Target, an antibiotic biosynthesis monooxygenase from Alphaproteobacteria: MLILAGTVRLPPENLPAARLVIARMVAASRAEPGCIAYSFAEDLEEPGLLRIFEVFRDREAQQAHAASQHMKDWRATWEDLGIGDKQITHYEVLATAES

Starting binder, an antibody Fv: VH: EVQLVESGGGLVQPGGSLRLSCAASGFSFSYYYMNWVRQAPGKGLEWVGEIKVKRYGDTTHYAESVKGRFTISRDDSKNSLYLQMNSLKTEDTAVYYCARKGNFRDSSGGSFGSLHPWGQGTTVTVSS VL: DIVMTQTPLSLSVTPGQPASISCKSSQSLLNSLGLNALNWVLQKPGQSPQRLIYEASTRDSGVPDRFSGSGSGTDFTLKISRVEAEDVGVYYCMQGLGPPTFGQGTKLEIK

Structure prediction before any mutation:
């Protein structure tokens, strides 16, 4: 199981446009077979700071996500939206289950 | 519309100083790294230097050929980028372009992005 | 510093024929997202440089589809499927991982 967690930043004046694009990208990402969880959240104290949390079944699932058309479409918006300062950490974890 | 407009070029003697300006409009200037690139007559493009953003202390990096003589600064309140050129040499003769670069960083602290847009350039001639 | 090496440095092409330019970097241009920080820049005669392709293969807005970029890691190629008179100029590859560095440029002329 692979977790990607971290942040990106963008100009706060671009948040309205960014929210529309992110909503579309998140919905498509959550529909991926290997995606367990996927969310972007606005930080309550820093306008323009977005907190990212993504969970994939394995590395292959994450690579398929990164190569997907909805991710290409998302990345194409970064320059105009001012998306930058991306700081993402990858965690490889063993899932423990309780029944 | 995203625009970059350079100014301040001119004729100067060797050992002299000159300050270039780059006026930005149409985007949130303070969120982007800014670069200077130059082109000597009949030559290719040569990167001069880069300034990051306020979150990273407006840190600058320079090509070895200009280090110690050139200083990049920015004023986010005026949407302006500057290049202070001191101790000018004849080999500094070039068209100087400013260019925008995204401040995208990965978890290793590296940055990446393309240079877009470019300004129209301002000409600096260093001769006696 | 990442060294960018372009070949050829000059190219003379009959209109309607293809052209190909190679760019090699001294180290991998893949970032942590699996994207190549390789750009192609065109400088037409008398003009400032303009971005043509970014992320190795993505055409900038308004760039005709006869231009294509390919490659990954250290080896990259720009292809023009059918060269037109308006394509004359100098083509530079450029890396954007760190402080930008440029290839030497490839001058494209019509013969």
């Amino acid at each position: 199981m692979l977790i990607l967690a971290g942040t990106v930043r963008l100009p706060p004046e671009n948040l309205p446009a960014a929210r529309l694009v992110i909503a579309r990208m998140v919905a498509a990402s959550r529909a991926e077979p290997g995606c367990i969880a996927y969310s972007f959240a606005e930080d309550l104290e820093e306008p323009g700071l977005l907190r990212i949390f993504e969970v994939f079944r394995d590395r292959e699932a994450q690579q398929a996500h990164a190569a997907s058309q909805h991710m290409k479409d998302w990345r194409a918006t970064w320059e105009d939206l001012g998306i930058g300062d991306k700081q993402i950490t990858h965690y490889e974890v063993l899932a423990t289950a309780e029944s | 519309e995203v625009q970059l407009v350079e100014s301040g070029g001119g004729l100067v003697q060797p050992g002299g100083s000159l300050r270039l300006s780059c006026a930005a409009s149409g985007f949130s200037f303070s969120y982007y790294y800014m670069n200077w690139v130059r082109q000597a007559p009949g030559k290719g493009l040569e990167w001069v230097g880069e300034i990051k953003v306020k979150r990273y202390g407006d840190t600058t990096h320079y090509a070895e050929s200009v280090k110690g003589r050139f200083t990049i600064s920015r004023d986010d309140s005026k949407n302006s980028l500057y290049l202070q050129m001191n101790s000018l040499k004849t080999e500094d003769t070039a068209v100087y372009y400013c260019a925008r670069k995204g401040n995208f960083r990965d978890s290793s602290g590296g940055s990446f992005g393309s240079l877009h847009p470019w300004g129209q350039g301002t000409t600096v001639t260093v001769s006696s | 510093d990442i060294v960018m090496t372009q070949t050829p440095l000059s190219l003379s092409v009959t209109p309607g024929q293809p052209a190909s330019i190679s760019c090699k970097s001294s180290q991998s241009l893949l970032n942590s997202l699996g994207l190549n920080a390789l750009n192609w820049v065109l400088q037409k005669p008398g003009q400032s440089p303009q971005r043509l392709i970014y992320e190795a293969s993505t055409r900038d807005s308004g760039v005709p589809d006869r231009f294509s970029g390919s490659g990954s890691g250290t080896d990259f190629t720009l292809k023009i499927s059918r060269v037109e008179a308006e394509d004359v100029g100098v083509y530079y590859c450029m890396q954007g991982l760190g402080p930008p560095t440029f290839g030497q440029g490839t001058k494209l002329e019509i013969k």

The site comprised a target segment from Arg9 to Glu13, the loop residue Glu46, a helix bearing Arg75, Trp78, Glu79 and Asp80, and the following stretch from Gly82 to Gln87. The heavy chain (HC) made most of the starting contacts, while the light chain (LC) met the helix. Binder residues are labelled HC or LC and numbered sequentially along each chain; unlabelled residues belong to the target.

All structures were computed, and the effect of each substitution was inferred from the modelled interface rather than measured. Each trial was compared with the baseline, the best design up to that point.

## Trial 1: HC Y56L

HC Tyr56 in CDR-H2 lay against target Asp85 and hydrogen-bonded to it and to Gln87. Replacing it with leucine had a strongly negative predicted effect. The variant could not be placed reliably on the target, but the loss of tyrosine's ring and hydroxyl was a plausible cause.

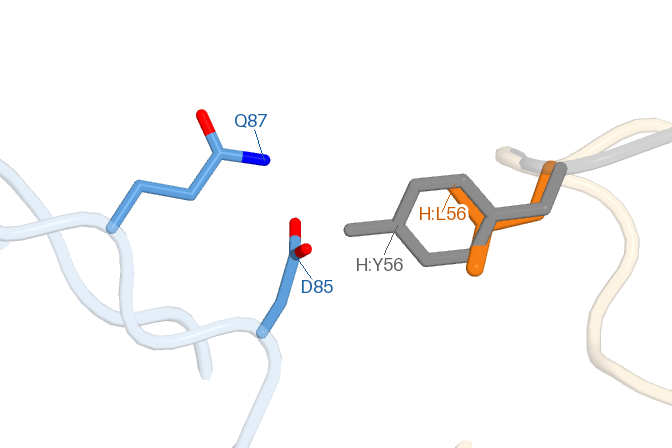
HC Y56L laid onto the baseline pose, with the old side chain in gray, the new one in orange and target Asp85 and Gln87 in blue. The close-ups each come from a single predicted structure, whose polar contacts are dashed; some don't hold up in repeat predictions, and the text doesn't count them.

## Trial 2: HC R55N

Asparagine replaced HC Arg55, a CDR-H2 residue that formed salt bridges with target Glu46 and Asp85 while resting against the like-charged Arg9. Predicted affinity was essentially unchanged, and the baseline was retained. The asparagine hydrogen-bonded to Asp85. That bond, together with relief of the repulsion from Arg9, may have offset the lost salt bridges.

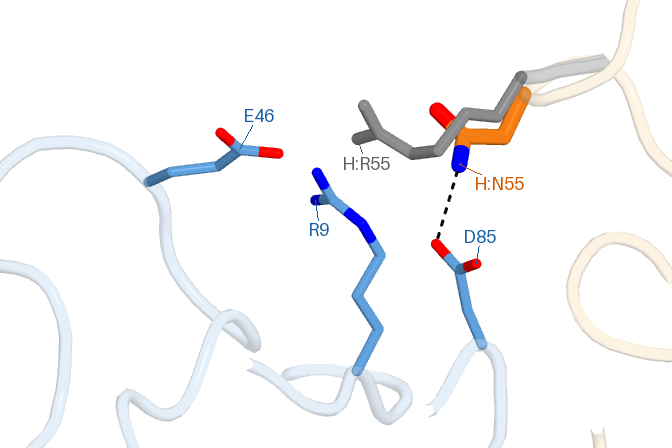
HC R55N with target Arg9, Glu46 and Asp85.

## Trial 3: LC E55R

LC Glu55 in CDR-L2, which only grazed target Arg75, was changed to arginine. Computed binding went down sharply, and the model gave no dependable arrangement of the complex. Placing a positive charge near Arg75 probably turned a weak attraction into repulsion.

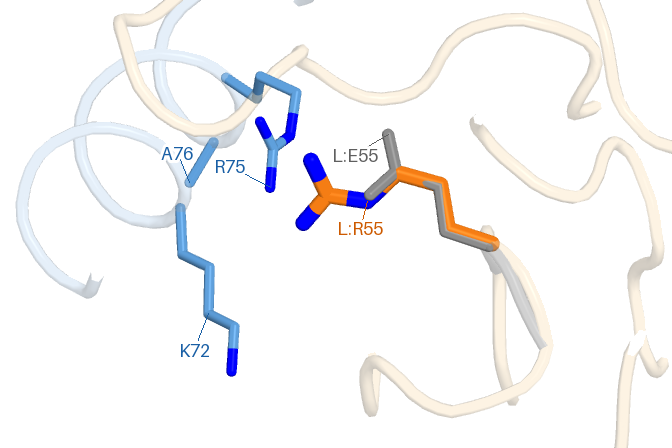
LC E55R laid onto the baseline pose, with target Lys72, Arg75 and Ala76.

## Trial 4: HC R55E

This substitution reversed the charge of HC Arg55, the salt-bridge partner of target Glu46 and Asp85. Predicted affinity was lower. The pose was too uncertain for new contacts to be assigned, but those acidic residues would likely repel glutamate in a way they did not repel the neutral asparagine.

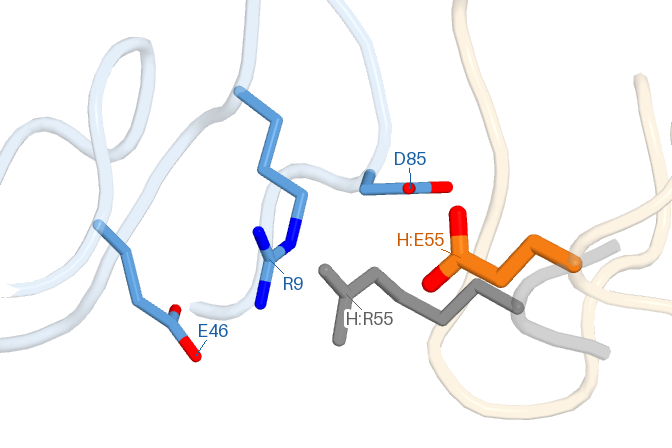
HC R55E with target Arg9, Glu46 and Asp85.

## Trial 5: HC N103S

HC Asn103 in CDR-H3 sat against target Gly84 and Asp85 and bonded to the Asp85 backbone through its own backbone and side chain. With serine in its place, computed binding stayed about level, and the substitution was not kept. Serine made only marginal contact with either residue, so the contacts did not explain why the change was tolerated.

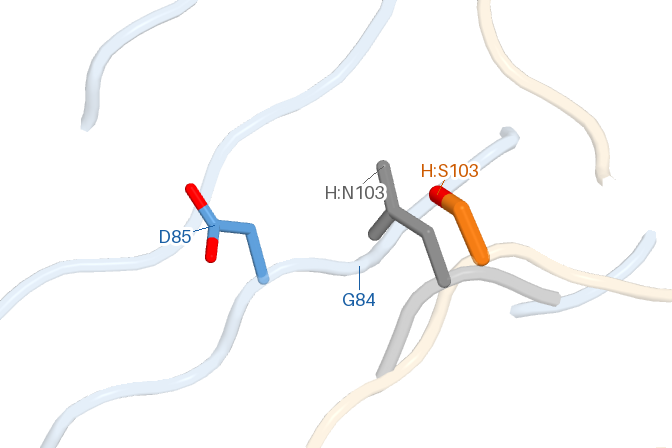
HC N103S with target Gly84 and Asp85.

## Trial 6: HC Y56R

Arginine was substituted for HC Tyr56, the hydrogen-bond partner of target Asp85 and Gln87. The change was expected to hurt considerably, and no trustworthy pose emerged. Although arginine could in principle pair with Asp85, this result and that for leucine suggested that neither charge nor hydrophobic bulk could stand in for tyrosine's shape and hydroxyl.

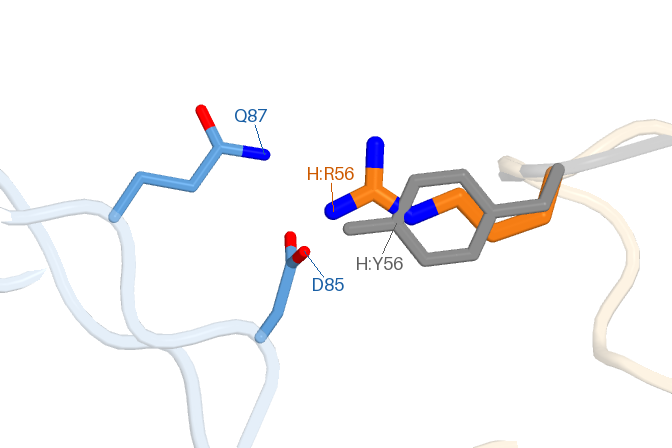
HC Y56R laid onto the baseline pose, with target Asp85 and Gln87.

## Trial 7: LC A37T

LC Ala37 in CDR-L1, which had no consistent contact with the target, became threonine. The predicted effect was positive, and this variant became the baseline.

Threonine made no lasting contact either, but other parts of the interface changed. HC Phe104 exchanged its contact with target Lys86 for one with Glu79, and LC Leu33 left Trp78. The larger, branched side chain may have acted indirectly by adjusting how the binder's loops sat together.

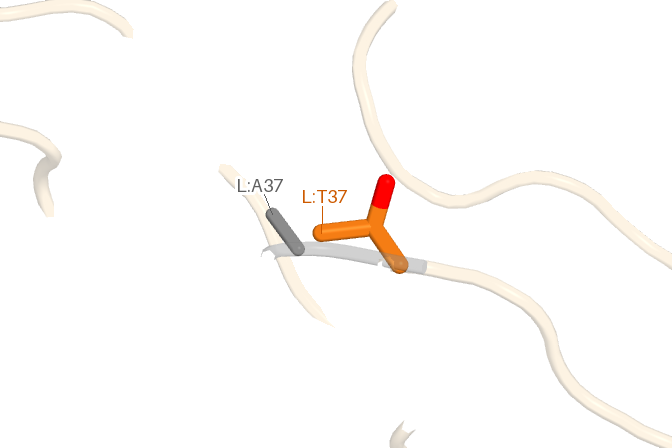
LC A37T, with no target residue close enough to be drawn.

## Trial 8: HC G102P

Proline was introduced in CDR-H3 at HC Gly102, which had not steadily engaged the target. Computed binding went up, and the substitution joined LC A37T in the baseline. The proline ring rested against target Glu79, and HC Arg105 gained contact with Asp85. Besides adding surface, proline restricts the backbone far more than glycine and may have held the loop in a shape suited to the site.

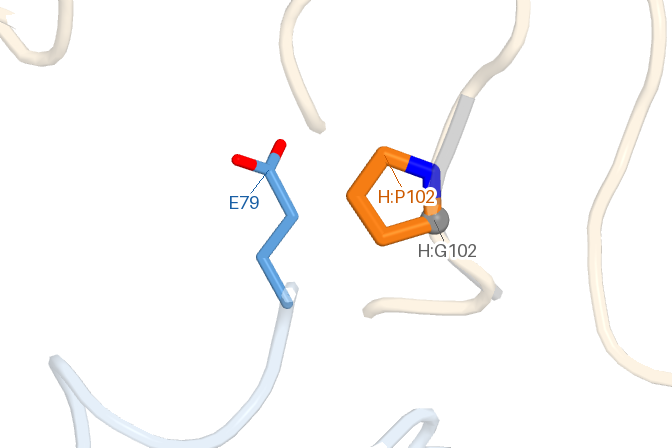
HC G102P with target Glu79.

## Trial 9: HC Y31F

HC Tyr31 in CDR-H1 lay against target Leu10 and Pro11, and the change to phenylalanine removed only its hydroxyl. The predicted effect was neutral, so tyrosine stayed in the baseline. Phenylalanine kept the same contacts, implying that the ring was what mattered on this nonpolar patch.

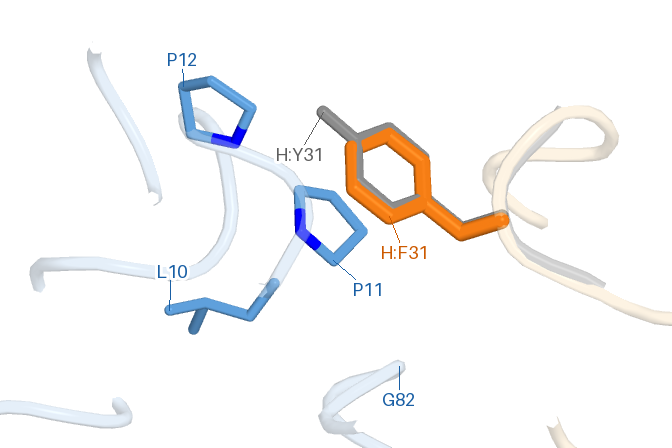
HC Y31F with target Leu10, Pro11, Pro12 and Gly82.

## Trial 10: LC E55K

Lysine replaced LC Glu55, which in the current baseline formed a salt bridge with target Arg75. The variant had lower predicted affinity.

The lysine hydrogen-bonded to the backbone of Ala76, and the binder shifted. HC Ser28 and HC Tyr31 picked up contacts, but HC Tyr32 lost its packing against Gly82 and its hydrogen bonds to the Glu79 and Gly82 backbones. As with arginine, a positive charge appeared poorly matched to the surroundings of Arg75.

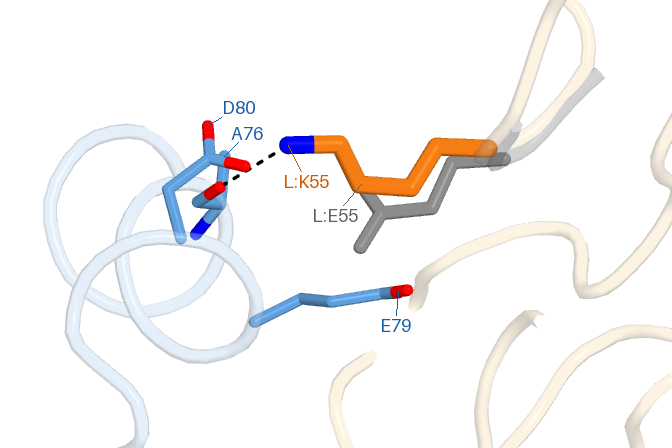
LC E55K with target Ala76, Glu79 and Asp80, the baseline binder laid onto the new pose.

## Trial 11: HC F104E

HC Phe104 in CDR-H3, seated against target Trp78 and Glu79, was changed to glutamate. Computed binding fell steeply. The glutamate found no stable partner, and although HC Phe112 came to rest on Trp78, Asp85 lost its salt bridge with HC Arg55 and its contact with HC Arg105. The likely costs were the loss of aromatic packing and the arrival of a negative charge near Glu79.

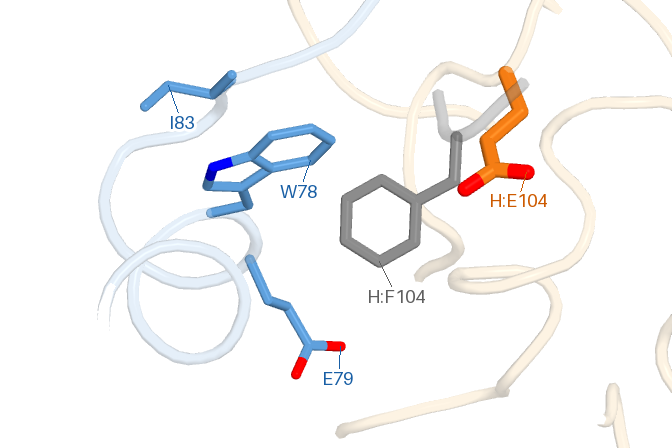
HC F104E with target Trp78, Glu79 and Ile83.

## Trial 12: HC R100Y

Tyrosine took the place of HC Arg100, a CDR-H3 residue in only light contact with target Glu79 and Asp80. The predicted effect was large and negative. Tyrosine just brushed Glu79, and contacts were rearranged nearby: HC Phe104 moved from Glu79 to Gly84, and HC Arg105 from Asp85 to the Lys86 backbone. Arginine may have contributed longer-range attraction to the acidic end of the helix, or supported the loop's shape.

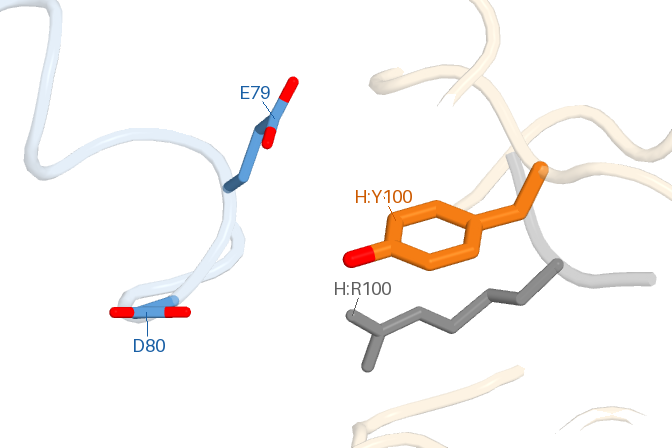
HC R100Y with target Glu79 and Asp80.

## Trial 13: HC Y31L

The ring of HC Tyr31, which covered target Leu10 and Pro11, was exchanged for a leucine side chain. Predicted affinity was much lower.

Leucine touched Arg9, Leu10, Pro11 and Gly84 in a shifted pose. Other binder residues also gained contact with Gly84, while HC Ser28 lost Pro11 and Glu13 and HC Tyr32 lost its bond to the Glu79 backbone. A flat ring seemed to keep CDR-H1 in register, and touching more target residues did not compensate for its absence.

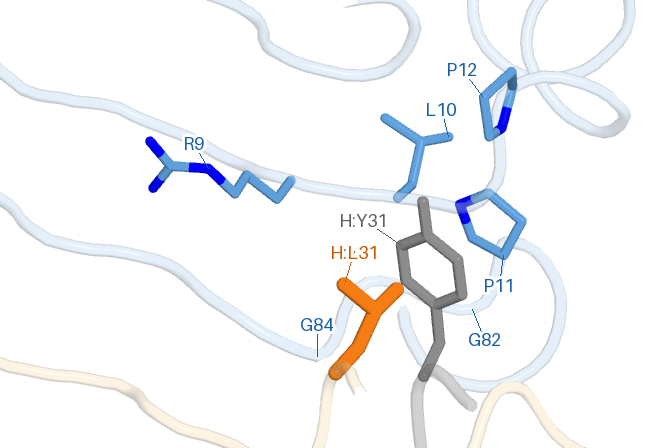
HC Y31L with target Arg9, Leu10, Pro11, Pro12, Gly82 and Gly84.

## Trial 14: HC S28R

HC Ser28 in CDR-H1 touched target Pro11 and hydrogen-bonded to Glu13. Substituting arginine was expected to hurt. It kept the Pro11 contact and formed a salt bridge with Glu13, so the contacts did not account for the decline. One possibility was that restraining and desolvating the long side chain cost more than the bridge returned.

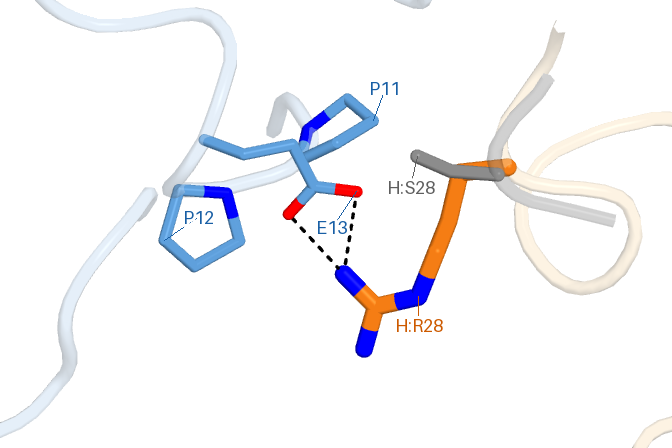
HC S28R with target Pro11, Pro12 and Glu13.

## Trial 15: HC Y31V

Valine was placed at HC Tyr31, opposite target Leu10 and Pro11. Computed binding went down markedly. Valine no longer reached that patch and only skimmed Gly82, while HC Phe104 lost contact with Glu79. Taken with phenylalanine and leucine, this pointed to a need for an aromatic ring rather than hydrophobicity alone.

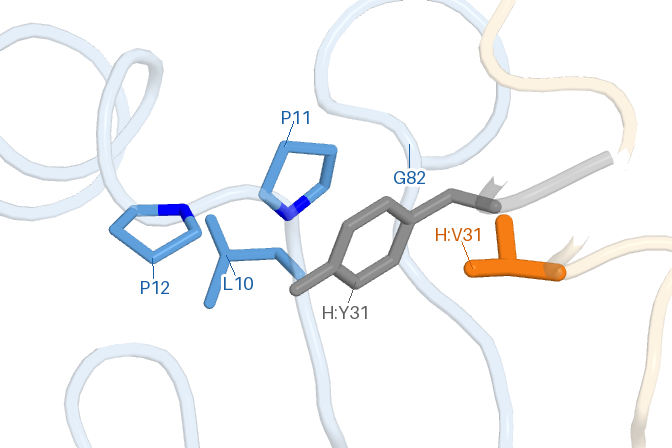
HC Y31V with target Leu10, Pro11, Pro12 and Gly82.

## Trial 16: HC R55E

The substitution from trial 4 was applied to the current baseline, where HC Arg55 still bridged to target Glu46 and Asp85 beside Arg9. Its predicted effect was strongly negative. Glutamate made no persistent contact, even with Arg9, consistent with repulsion by the acidic residues outweighing any attraction to the basic one.

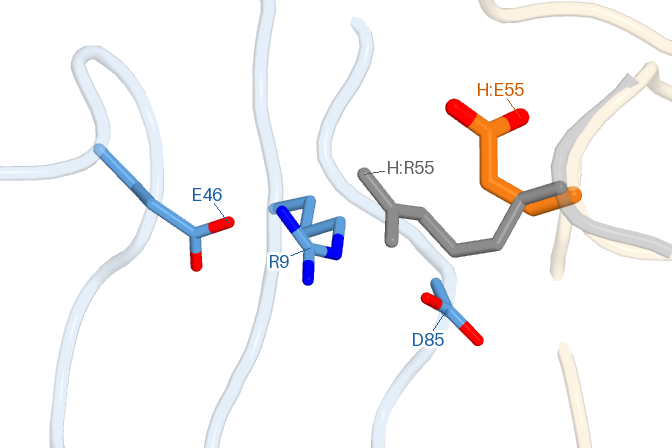
HC R55E with target Arg9, Glu46 and Asp85.

## Trial 17: HC R105E

HC Arg105 in CDR-H3, which leaned against target Asp85, was also changed to glutamate. The result was a far lower predicted affinity. The new side chain had no regular contact with the target, probably because Asp85 repelled it.

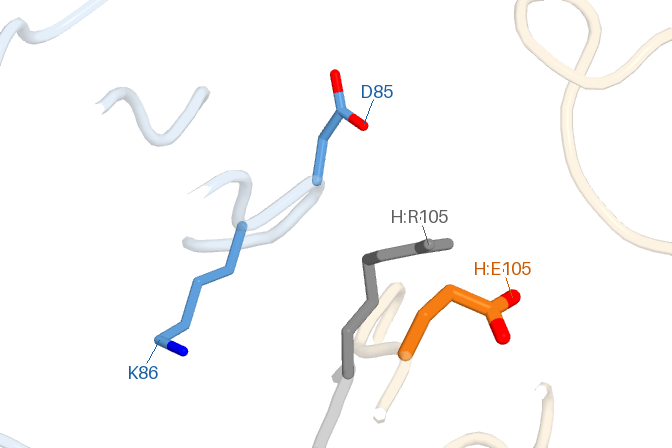
HC R105E with target Asp85 and Lys86.

## Trial 18: HC R100N

Asparagine replaced HC Arg100 at the fringe of target Glu79 and Asp80. This was expected to hurt substantially, and the complex could not be modelled with confidence. Both a large and a small neutral residue had now fared poorly here, suggesting that arginine's charge or reach mattered despite its sparse contacts.

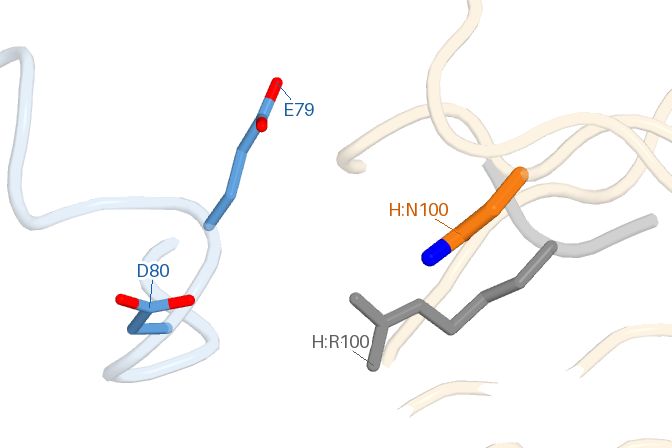
HC R100N with target Glu79 and Asp80.

## Final design and site preferences

The best design was that of trial 8, carrying LC A37T and HC G102P. Its predicted affinity was much higher than that of the starting binder, and its interface was modelled with confidence.

Final sequence: VH: EVQLVESGGGLVQPGGSLRLSCAASGFSFSYYYMNWVRQAPGKGLEWVGEIKVKRYGDTTHYAESVKGRFTISRDDSKNSLYLQMNSLKTEDTAVYYCARKPNFRDSSGGSFGSLHPWGQGTTVTVSS VL: DIVMTQTPLSLSVTPGQPASISCKSSQSLLNSLGLNTLNWVLQKPGQSPQRLIYEASTRDSGVPDRFSGSGSGTDFTLKISRVEAEDVGVYYCMQGLGPPTFGQGTKLEIK

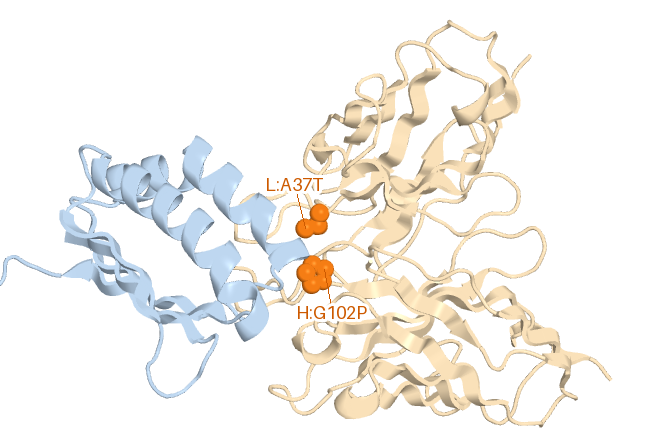
The final complex, with the target in pale blue, the binder in pale orange and the side chains of LC Thr37 and HC Pro102 as orange spheres.

The predictions favored aromatic side chains at three places: tyrosine or phenylalanine at HC 31 against target Leu10 and Pro11, tyrosine at HC 56 against Asp85, and phenylalanine at HC 104 against Trp78 and Glu79. They also favored complementary charge, with arginine at HC 100 and HC 105 near Glu79, Asp80 and Asp85, and glutamate at LC 55 opposite Arg75. HC 55 accepted arginine or asparagine, and HC 103 asparagine or serine. The gains came from proline at HC 102 and threonine at LC 37, possibly through loop shape. HC Tyr32, LC Leu35 and LC Arg51 also engaged the helix but were never varied.

The changes to avoid, by these predictions, were glutamate at HC 55, 104 or 105, a positive charge at LC 55, aliphatic residues at HC 31, and replacement of HC Tyr56 or HC Arg100. Adding arginine beside a target acid was no dependable route either, since it lowered computed binding at both HC 28 and HC 56.